The target was an adhesin from Cohnella, possibly a single domain of it.

Target sequence: MKISDEAKVILTSALAENDCDCLRVISEAYCCGPELSFELNKRQAHDTATTINGIVVVMDAQTTSKAENITITTNDVGELVMEDAGPSCCS

Starting nanobody (VHH), numbered sequentially along the chain: QVQLVESGGGLAKPGGSLRLSCVATGTISEILAMGWYRQAPGKDRELVAEITLLGKIRYADSVKGRFTISRDDAKNAVYLQMSDLKSEDTAVYYCNIKELKVRGGSIETEDYWGQGTRVTVSS

Structure prediction before any mutation:
């Protein structure tokens, strides 16, 4: 998983403003593979955390494997998006 | 709740200049982007200019080199300096602000729109 410098600035500010300390990445299984999402959260005692571009990220082992090709960045209007380097399809 | 106060519209002659201003008031978390859209009668609303939190700027091709957008984060304000005005620039101009909201940990973007300020360029 990667986090762009643009996303880092936004996430750092959002974490501080909302009294959060980590980004939690969540996966759900769909026909084309897991759909990934993220939320601002507080780190729990059992969380497995890693630091990506200065952002503490929490995800389970299954999510970690899927997130390898994901970049959190901004789109042309400055919104946070998750980009997948691999093709997205339902087969 | 966020309110947008627009000013600076009006009547101009071709080749003239106007400066539009938009100030956001109320409780505002983080502004991801601020910009200006316009809508002429019988046409769809189109982007004119937008500036993001990190300073990335986009212009419609029709206004490049004539219009300049800027923002003042201390005032939560966005400005559009319009120069070399043409009759094709006649429209209602709308301020737009994209605010980052966090709800239950989820990151959302909310759009806020001004009431519109009319710009008329008469030949």
């Amino acid at each position: 998983m990667k986090i762009s410098d643009e996303a880092k600035v936004i996430l750092t500010s959002a974490l501080a403003e909302n009294d959060c300390d980590c980004l939690r990445v969540i996966s759900e299984a769909y026909c084309c593979g897991p759909e990934l999402s993220f939320e601002l959260n507080k780190r729990q005692a059992h969380d497995t955390a890693t630091t990506i571009n200065g952002i503490v990220v929490v995800m389970d082992a299954q999510t970690t494997s899927k997130a390898e090709n994901i970049t959190i960045t901004t789109n042309d209007v400055g919104e946070l998006v998750m980009e997948d380097a691999g093709p997205s399809c339902c087969s | 709740q966020v309110q947008l106060v627009e000013s600076g519209g009006g009547l101009a002659k071709p080749g003239g200049s106007l400066r539009l201003s938009c100030v956001a008031t109320g409780t505002i978390s983080e502004i991801l982007a601020m910009g200006w859209y316009r809508q002429a009668p019988g046409k769809d609303r189109e982007l004119v200019a937008e500036i993001t939190l990190l300073g990335k700027i986009r212009y419609a091709d029709s206004v490049k080199g004539r219009f300049t957008i800027s923002r003042d984060d201390a005032k939560n304000a966005v400005y559009l300096q319009m120069s070399d005005l043409k009759s094709e620039d006649t429209a209602v101009y709308y301020c737009n602000i994209k605010e980052l909201k966090v709800r239950g940990g989820s990151i959302e973007t909310e759009d806020y729109w001004g009431q519109g300020t009319r710009v008329t360029v008469s030949s």

All structures and binding outcomes described here were computed, and none was measured.

Tyrosine in place of the binder's Thr109, in CDR3, was expected to improve binding. Threonine had rested against target Glu79. Tyrosine kept that contact and added a hydrogen bond to the backbone of target Leu80, a plausible source of the gain. Binder Lys98 also met Glu79, while binder Glu50 and Ile107 lost touch with target Val77 and Leu80, respectively. This variant became the best design so far.

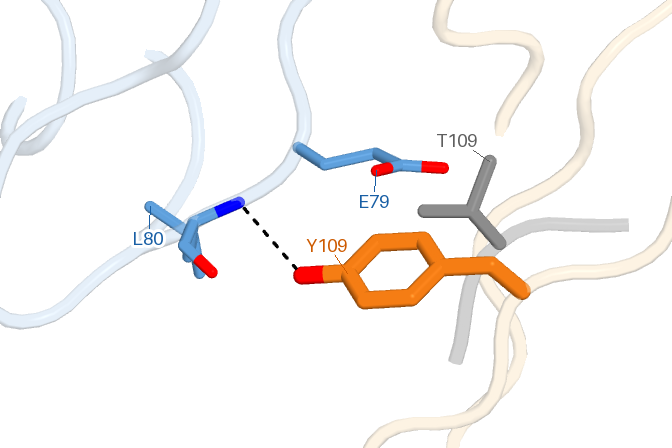
Tyrosine (orange) in place of binder Thr109 (gray), with target Glu79 and Leu80 (blue). The close-ups each come from a single predicted structure, whose polar contacts are dashed; the text follows the consensus of the predictions, so the two can differ.

Tryptophan in place of binder Tyr109 was examined next, and predicted binding was greatly diminished. No reliable bound arrangement emerged. The larger ring, lacking a hydroxyl, may have been unable to reproduce tyrosine's fit against target Glu79 and Leu80.

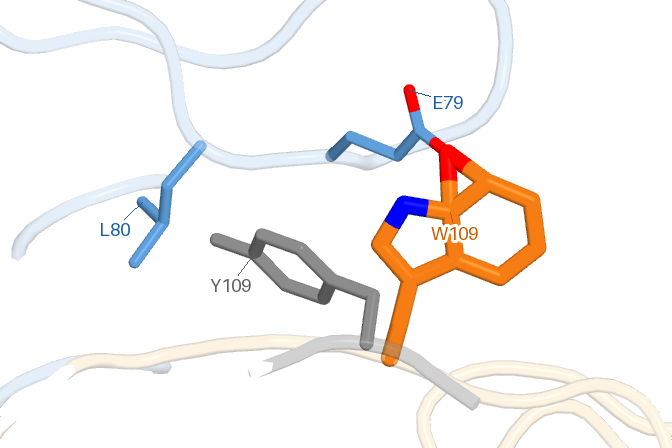
Tryptophan in place of binder Tyr109, with target Glu79 and Leu80.

With phenylalanine in place of binder Leu53, in CDR2, the prediction came out about level with the best design so far. Leucine had only grazed Ile10 of the target helix, whereas phenylalanine lay against both Val9 and Ile10. Binder Glu30 lost its hydrogen bond to target Ser13, and the mutation was not kept.

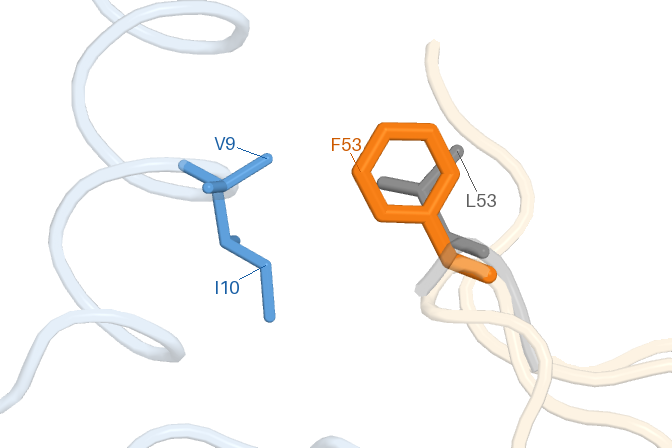
Phenylalanine in place of binder Leu53, with target Val9 and Ile10.

Glutamine in place of binder Val102, in CDR3, was expected to weaken binding severely. Valine had nestled against target Asn18 and Leu40, but the variant could not be placed with confidence. A longer, polar side chain probably suited this partly hydrophobic spot poorly.

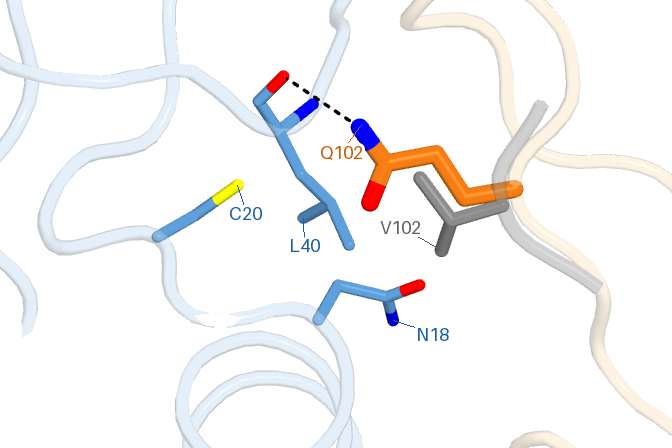
Glutamine in place of binder Val102, with target Asn18, Cys20 and Leu40.

Methionine in place of binder Leu53 left modelled binding essentially unaffected. The flexible side chain brushed target Val9 and Ile10, adding little to leucine's marginal contact, and leucine was retained.

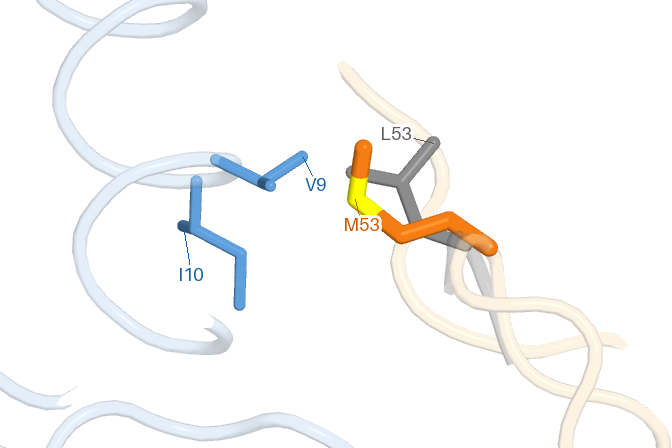
Methionine in place of binder Leu53, with target Val9 and Ile10.

Leucine in place of binder Gly105, in CDR3, came out far behind the best design so far in the prediction. Glycine had formed a backbone-to-backbone hydrogen bond with Leu40 in a target strand, and the variant had no dependable binding geometry. This close approach may have required glycine's small size or its conformational freedom.

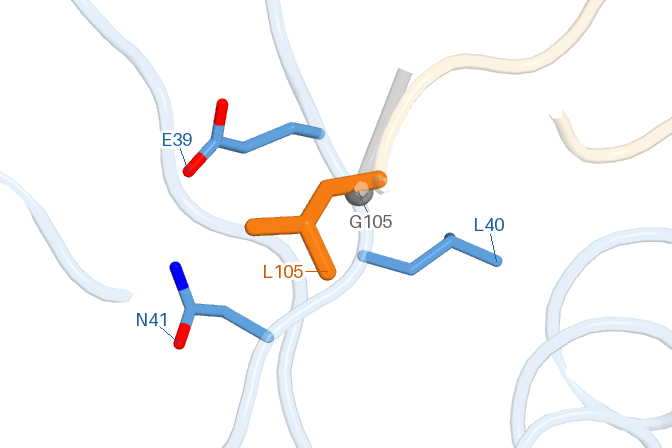
Leucine in place of binder Gly105, with target Glu39, Leu40 and Asn41.

Tyrosine in place of binder Ile107, in CDR3, was expected to weaken binding greatly. Isoleucine had sat against the hydrophobic target residues Phe38 and Leu40. The complex became uncertain with tyrosine, whose long ring and polar tip perhaps could not be accommodated there.

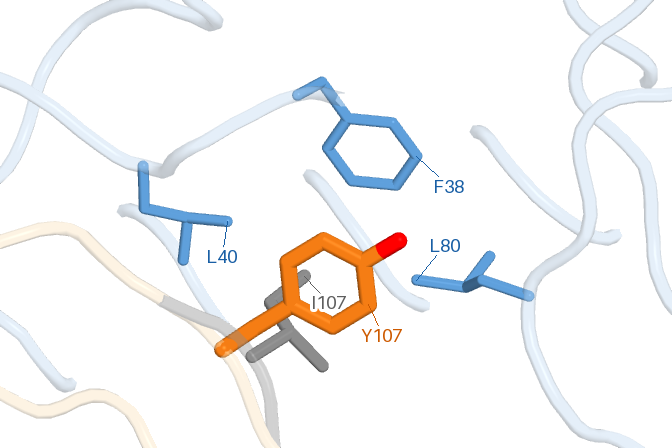
Tyrosine in place of binder Ile107, with target Phe38, Leu40 and Leu80.

When arginine in place of binder Lys98, in CDR3, was examined, predicted binding was largely unchanged. Lysine had touched target Val77 and Glu79. Arginine stayed against Val77 and hydrogen-bonded to its backbone, but left Glu79, and the salt bridge between binder Lys56 and target Asp76 disappeared. These changes may have offset one another, and the mutation was not adopted.

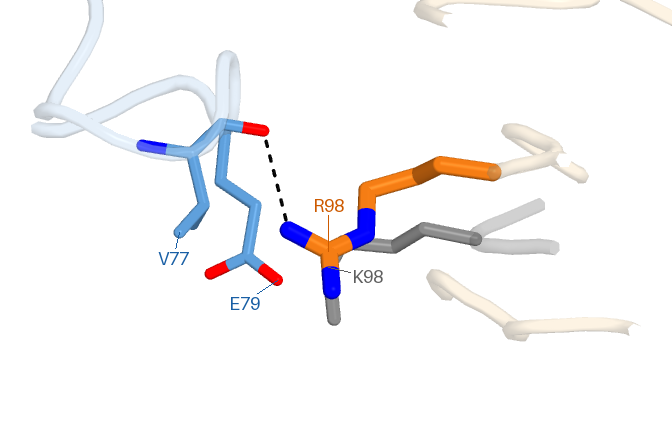
Arginine in place of binder Lys98, with target Val77 and Glu79.

Glutamate in place of binder Tyr109 fell far behind the best design so far in computed binding. No credible complex was obtained. The mutation removed the ring and would have brought a negative charge near target Glu79, probably an unfavorable pairing.

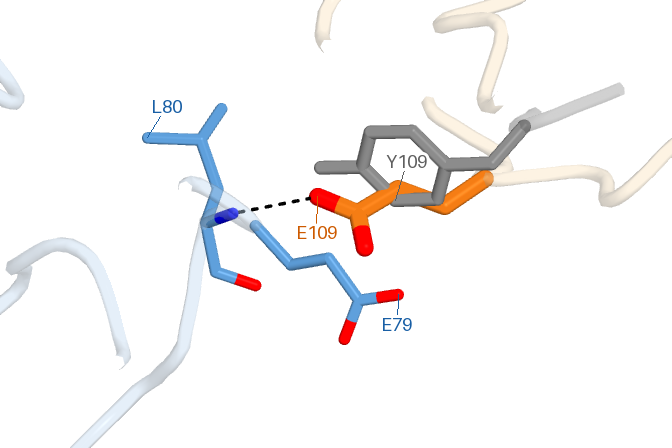
Glutamate in place of binder Tyr109, with target Glu79 and Leu80.

Phenylalanine in place of binder Tyr109 was expected to weaken binding sharply. Only the hydroxyl was removed, yet the binding mode became unresolved. This suggested that an aromatic ring here depended on the hydrogen bond to the target Leu80 backbone, although the smaller starting threonine had managed without it.

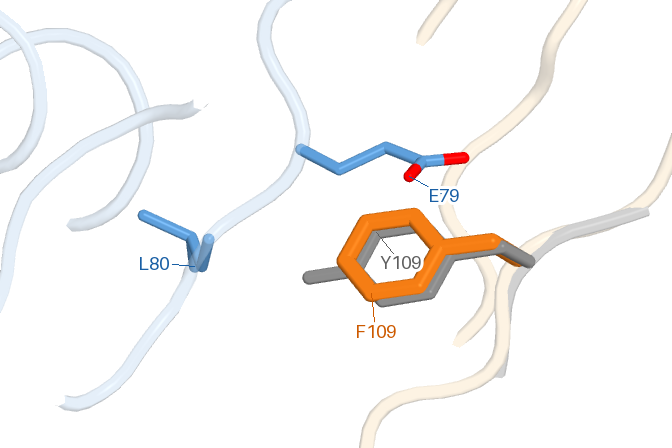
Phenylalanine in place of binder Tyr109, with target Glu79 and Leu80.

Phenylalanine in place of binder Leu32, in CDR1, greatly diminished predicted binding. Leucine had touched both target Ile10, in the helix, and Glu79, in a strand. The variant yielded no trustworthy placement, possibly because a rigid ring was too bulky for the space between them.

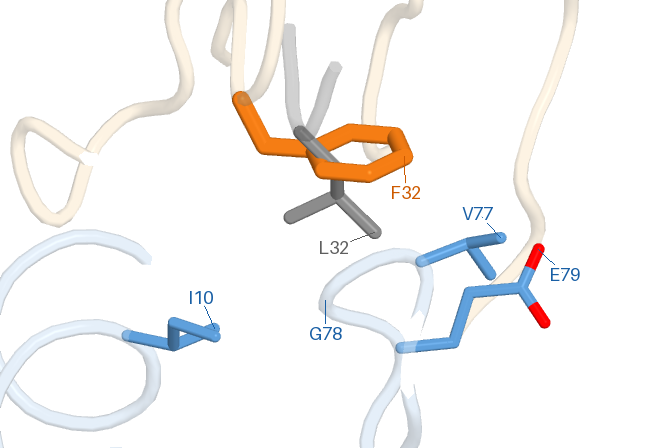
Phenylalanine in place of binder Leu32, with target Ile10, Val77, Gly78 and Glu79.

Arginine in place of binder Tyr109 came out far behind the best design so far when modelled. Although its charge complemented target Glu79, no convincing bound structure resulted. Together with the other replacements, this implied that tyrosine's shape and hydroxyl position mattered more than charge. Tyr109 was retained.

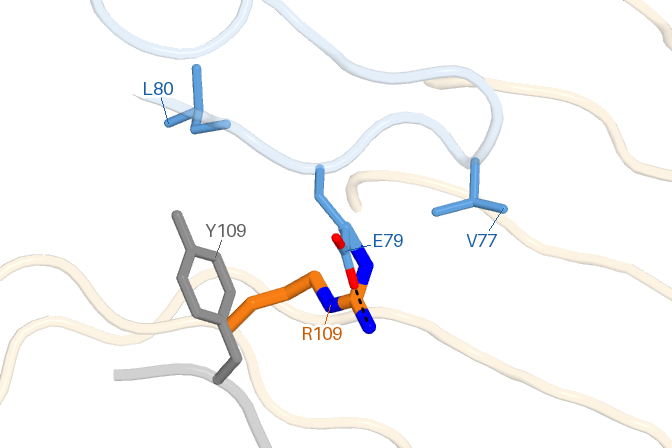
Arginine in place of binder Tyr109, with target Val77, Glu79 and Leu80.

Tyrosine in place of binder Lys98 was expected to improve binding. Lysine had contacted target Val77 and Glu79 without forming a salt bridge, whereas tyrosine both leaned on Glu79 and hydrogen-bonded to it, which may have helped. In CDR1, binder Glu30 also settled against target Ser13 and Ala14, bonded to the Ala14 backbone and was no longer close to the like-charged Glu17, so the gain may not have been wholly local. The mutation joined Tyr109 in the best design so far.

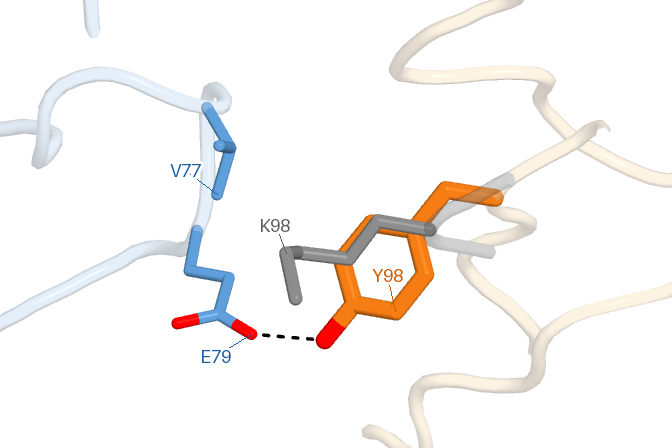
Tyrosine in place of binder Lys98, with target Val77 and Glu79.

Glycine in place of binder Leu54, in CDR2, was then examined, and predicted binding was diminished. Leucine had covered target Glu6, Val9, Ile10 and Thr74, whereas glycine made no lasting contact. Binder Leu53 reached target Val9, but the salt bridge from binder Lys56 to target Asp76 and the backbone hydrogen bond from binder Val102 to target Asn18 were lost. Uncovering this largely nonpolar patch was a likely cause.

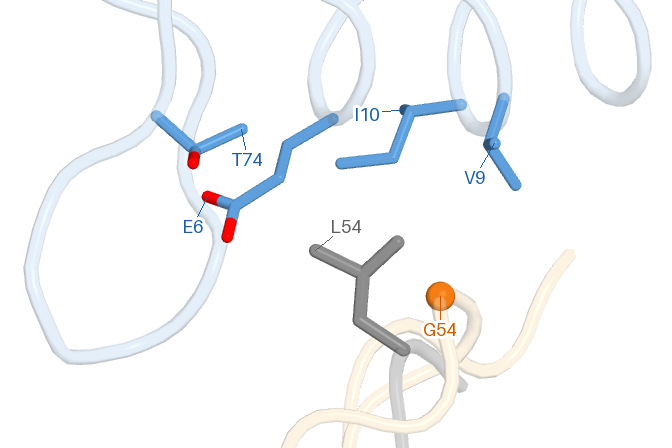
Glycine in place of binder Leu54, with target Glu6, Val9, Ile10 and Thr74.

Asparagine in place of binder Leu54 also came out behind the best design so far in the prediction. Despite being near leucine in size, it merely skimmed target Val9. Binder Leu53 lost contact with target Ile10, and binder Val102 again lost its bond to target Asn18. The position appeared to need hydrophobic bulk, and leucine stayed.

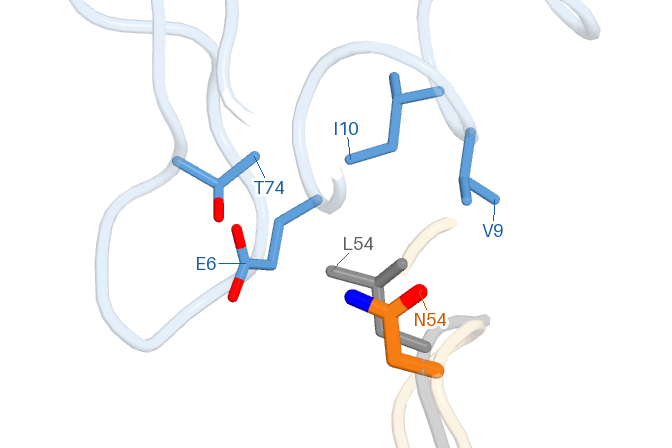
Asparagine in place of binder Leu54, with target Glu6, Val9, Ile10 and Thr74.

Valine in place of binder Leu53 was expected to leave binding about as it was. Leucine by then rested against target Ile10, and valine did the same. The position seemed tolerant of hydrophobic side chains of varied size, and the mutation was not carried forward.

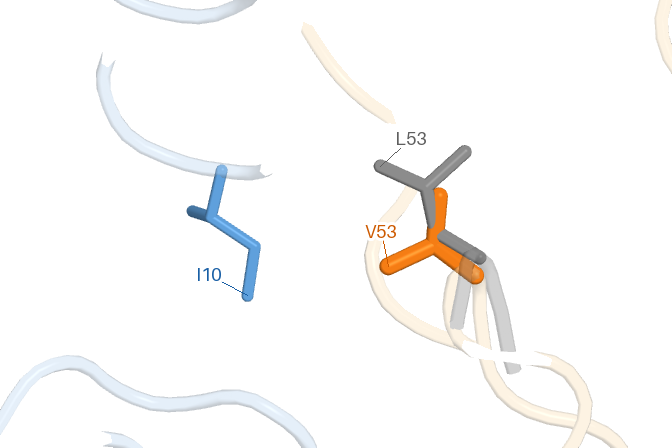
Valine in place of binder Leu53, with target Ile10.

Valine in place of binder Glu30, in CDR1, enhanced predicted binding. Glutamate had touched target Ile10, Ser13 and Ala14, with hydrogen bonds to Ser13 and the Ala14 backbone. Valine gave up those bonds and lay along Ser13, Ala14 and Glu17. A compact, uncharged side chain probably suited this helix face better than an acid on a surface carrying Glu17. The mutation was kept.

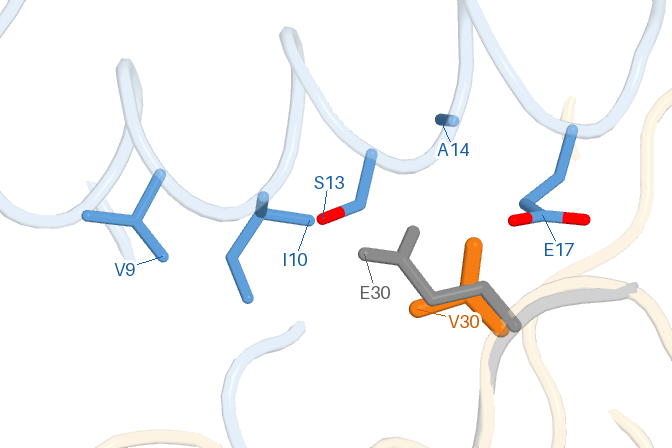
Valine in place of binder Glu30, with target Val9, Ile10, Ser13, Ala14 and Glu17.

The best design overall carried Val30, Tyr98 and Tyr109. It was predicted to bind far better than the starting nanobody, with a confidently modelled interface.

Final sequence: QVQLVESGGGLAKPGGSLRLSCVATGTISVILAMGWYRQAPGKDRELVAEITLLGKIRYADSVKGRFTISRDDAKNAVYLQMSDLKSEDTAVYYCNIYELKVRGGSIEYEDYWGQGTRVTVSS

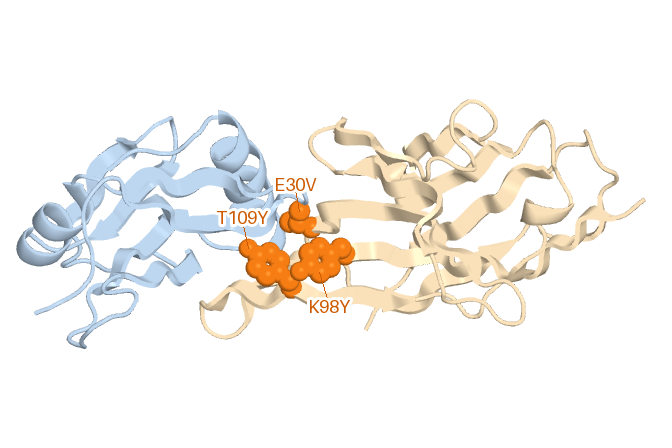
The final complex, with the target in pale blue, the binder in pale orange and the mutated side chains as orange spheres.

Along the target helix, the predictions favored aliphatic binder residues: Val30 over Ser13, Ala14 and Glu17, Leu32 against Ile10, and Leu54 over Glu6, Val9 and Ile10. Binder position 53 accepted every hydrophobic residue tried. Near target Asn18, Phe38 and Leu40, they favored keeping binder Val102, Ile107 and the backbone-pairing Gly105. Around target Glu79, they favored tyrosines that combined packing with hydrogen bonding, Tyr98 to Glu79 and Tyr109 to the Leu80 backbone. The final model also held a hydrogen bond from binder Ser29 to target Asn18 and a salt bridge from binder Lys56 to target Asp76, though neither binder position was varied. The predictions argued against aromatic rings at binder positions 32 and 107, glutamine at 102, leucine at 105, a small or polar residue at 54, an acid at 30, and every replacement tried for Tyr109.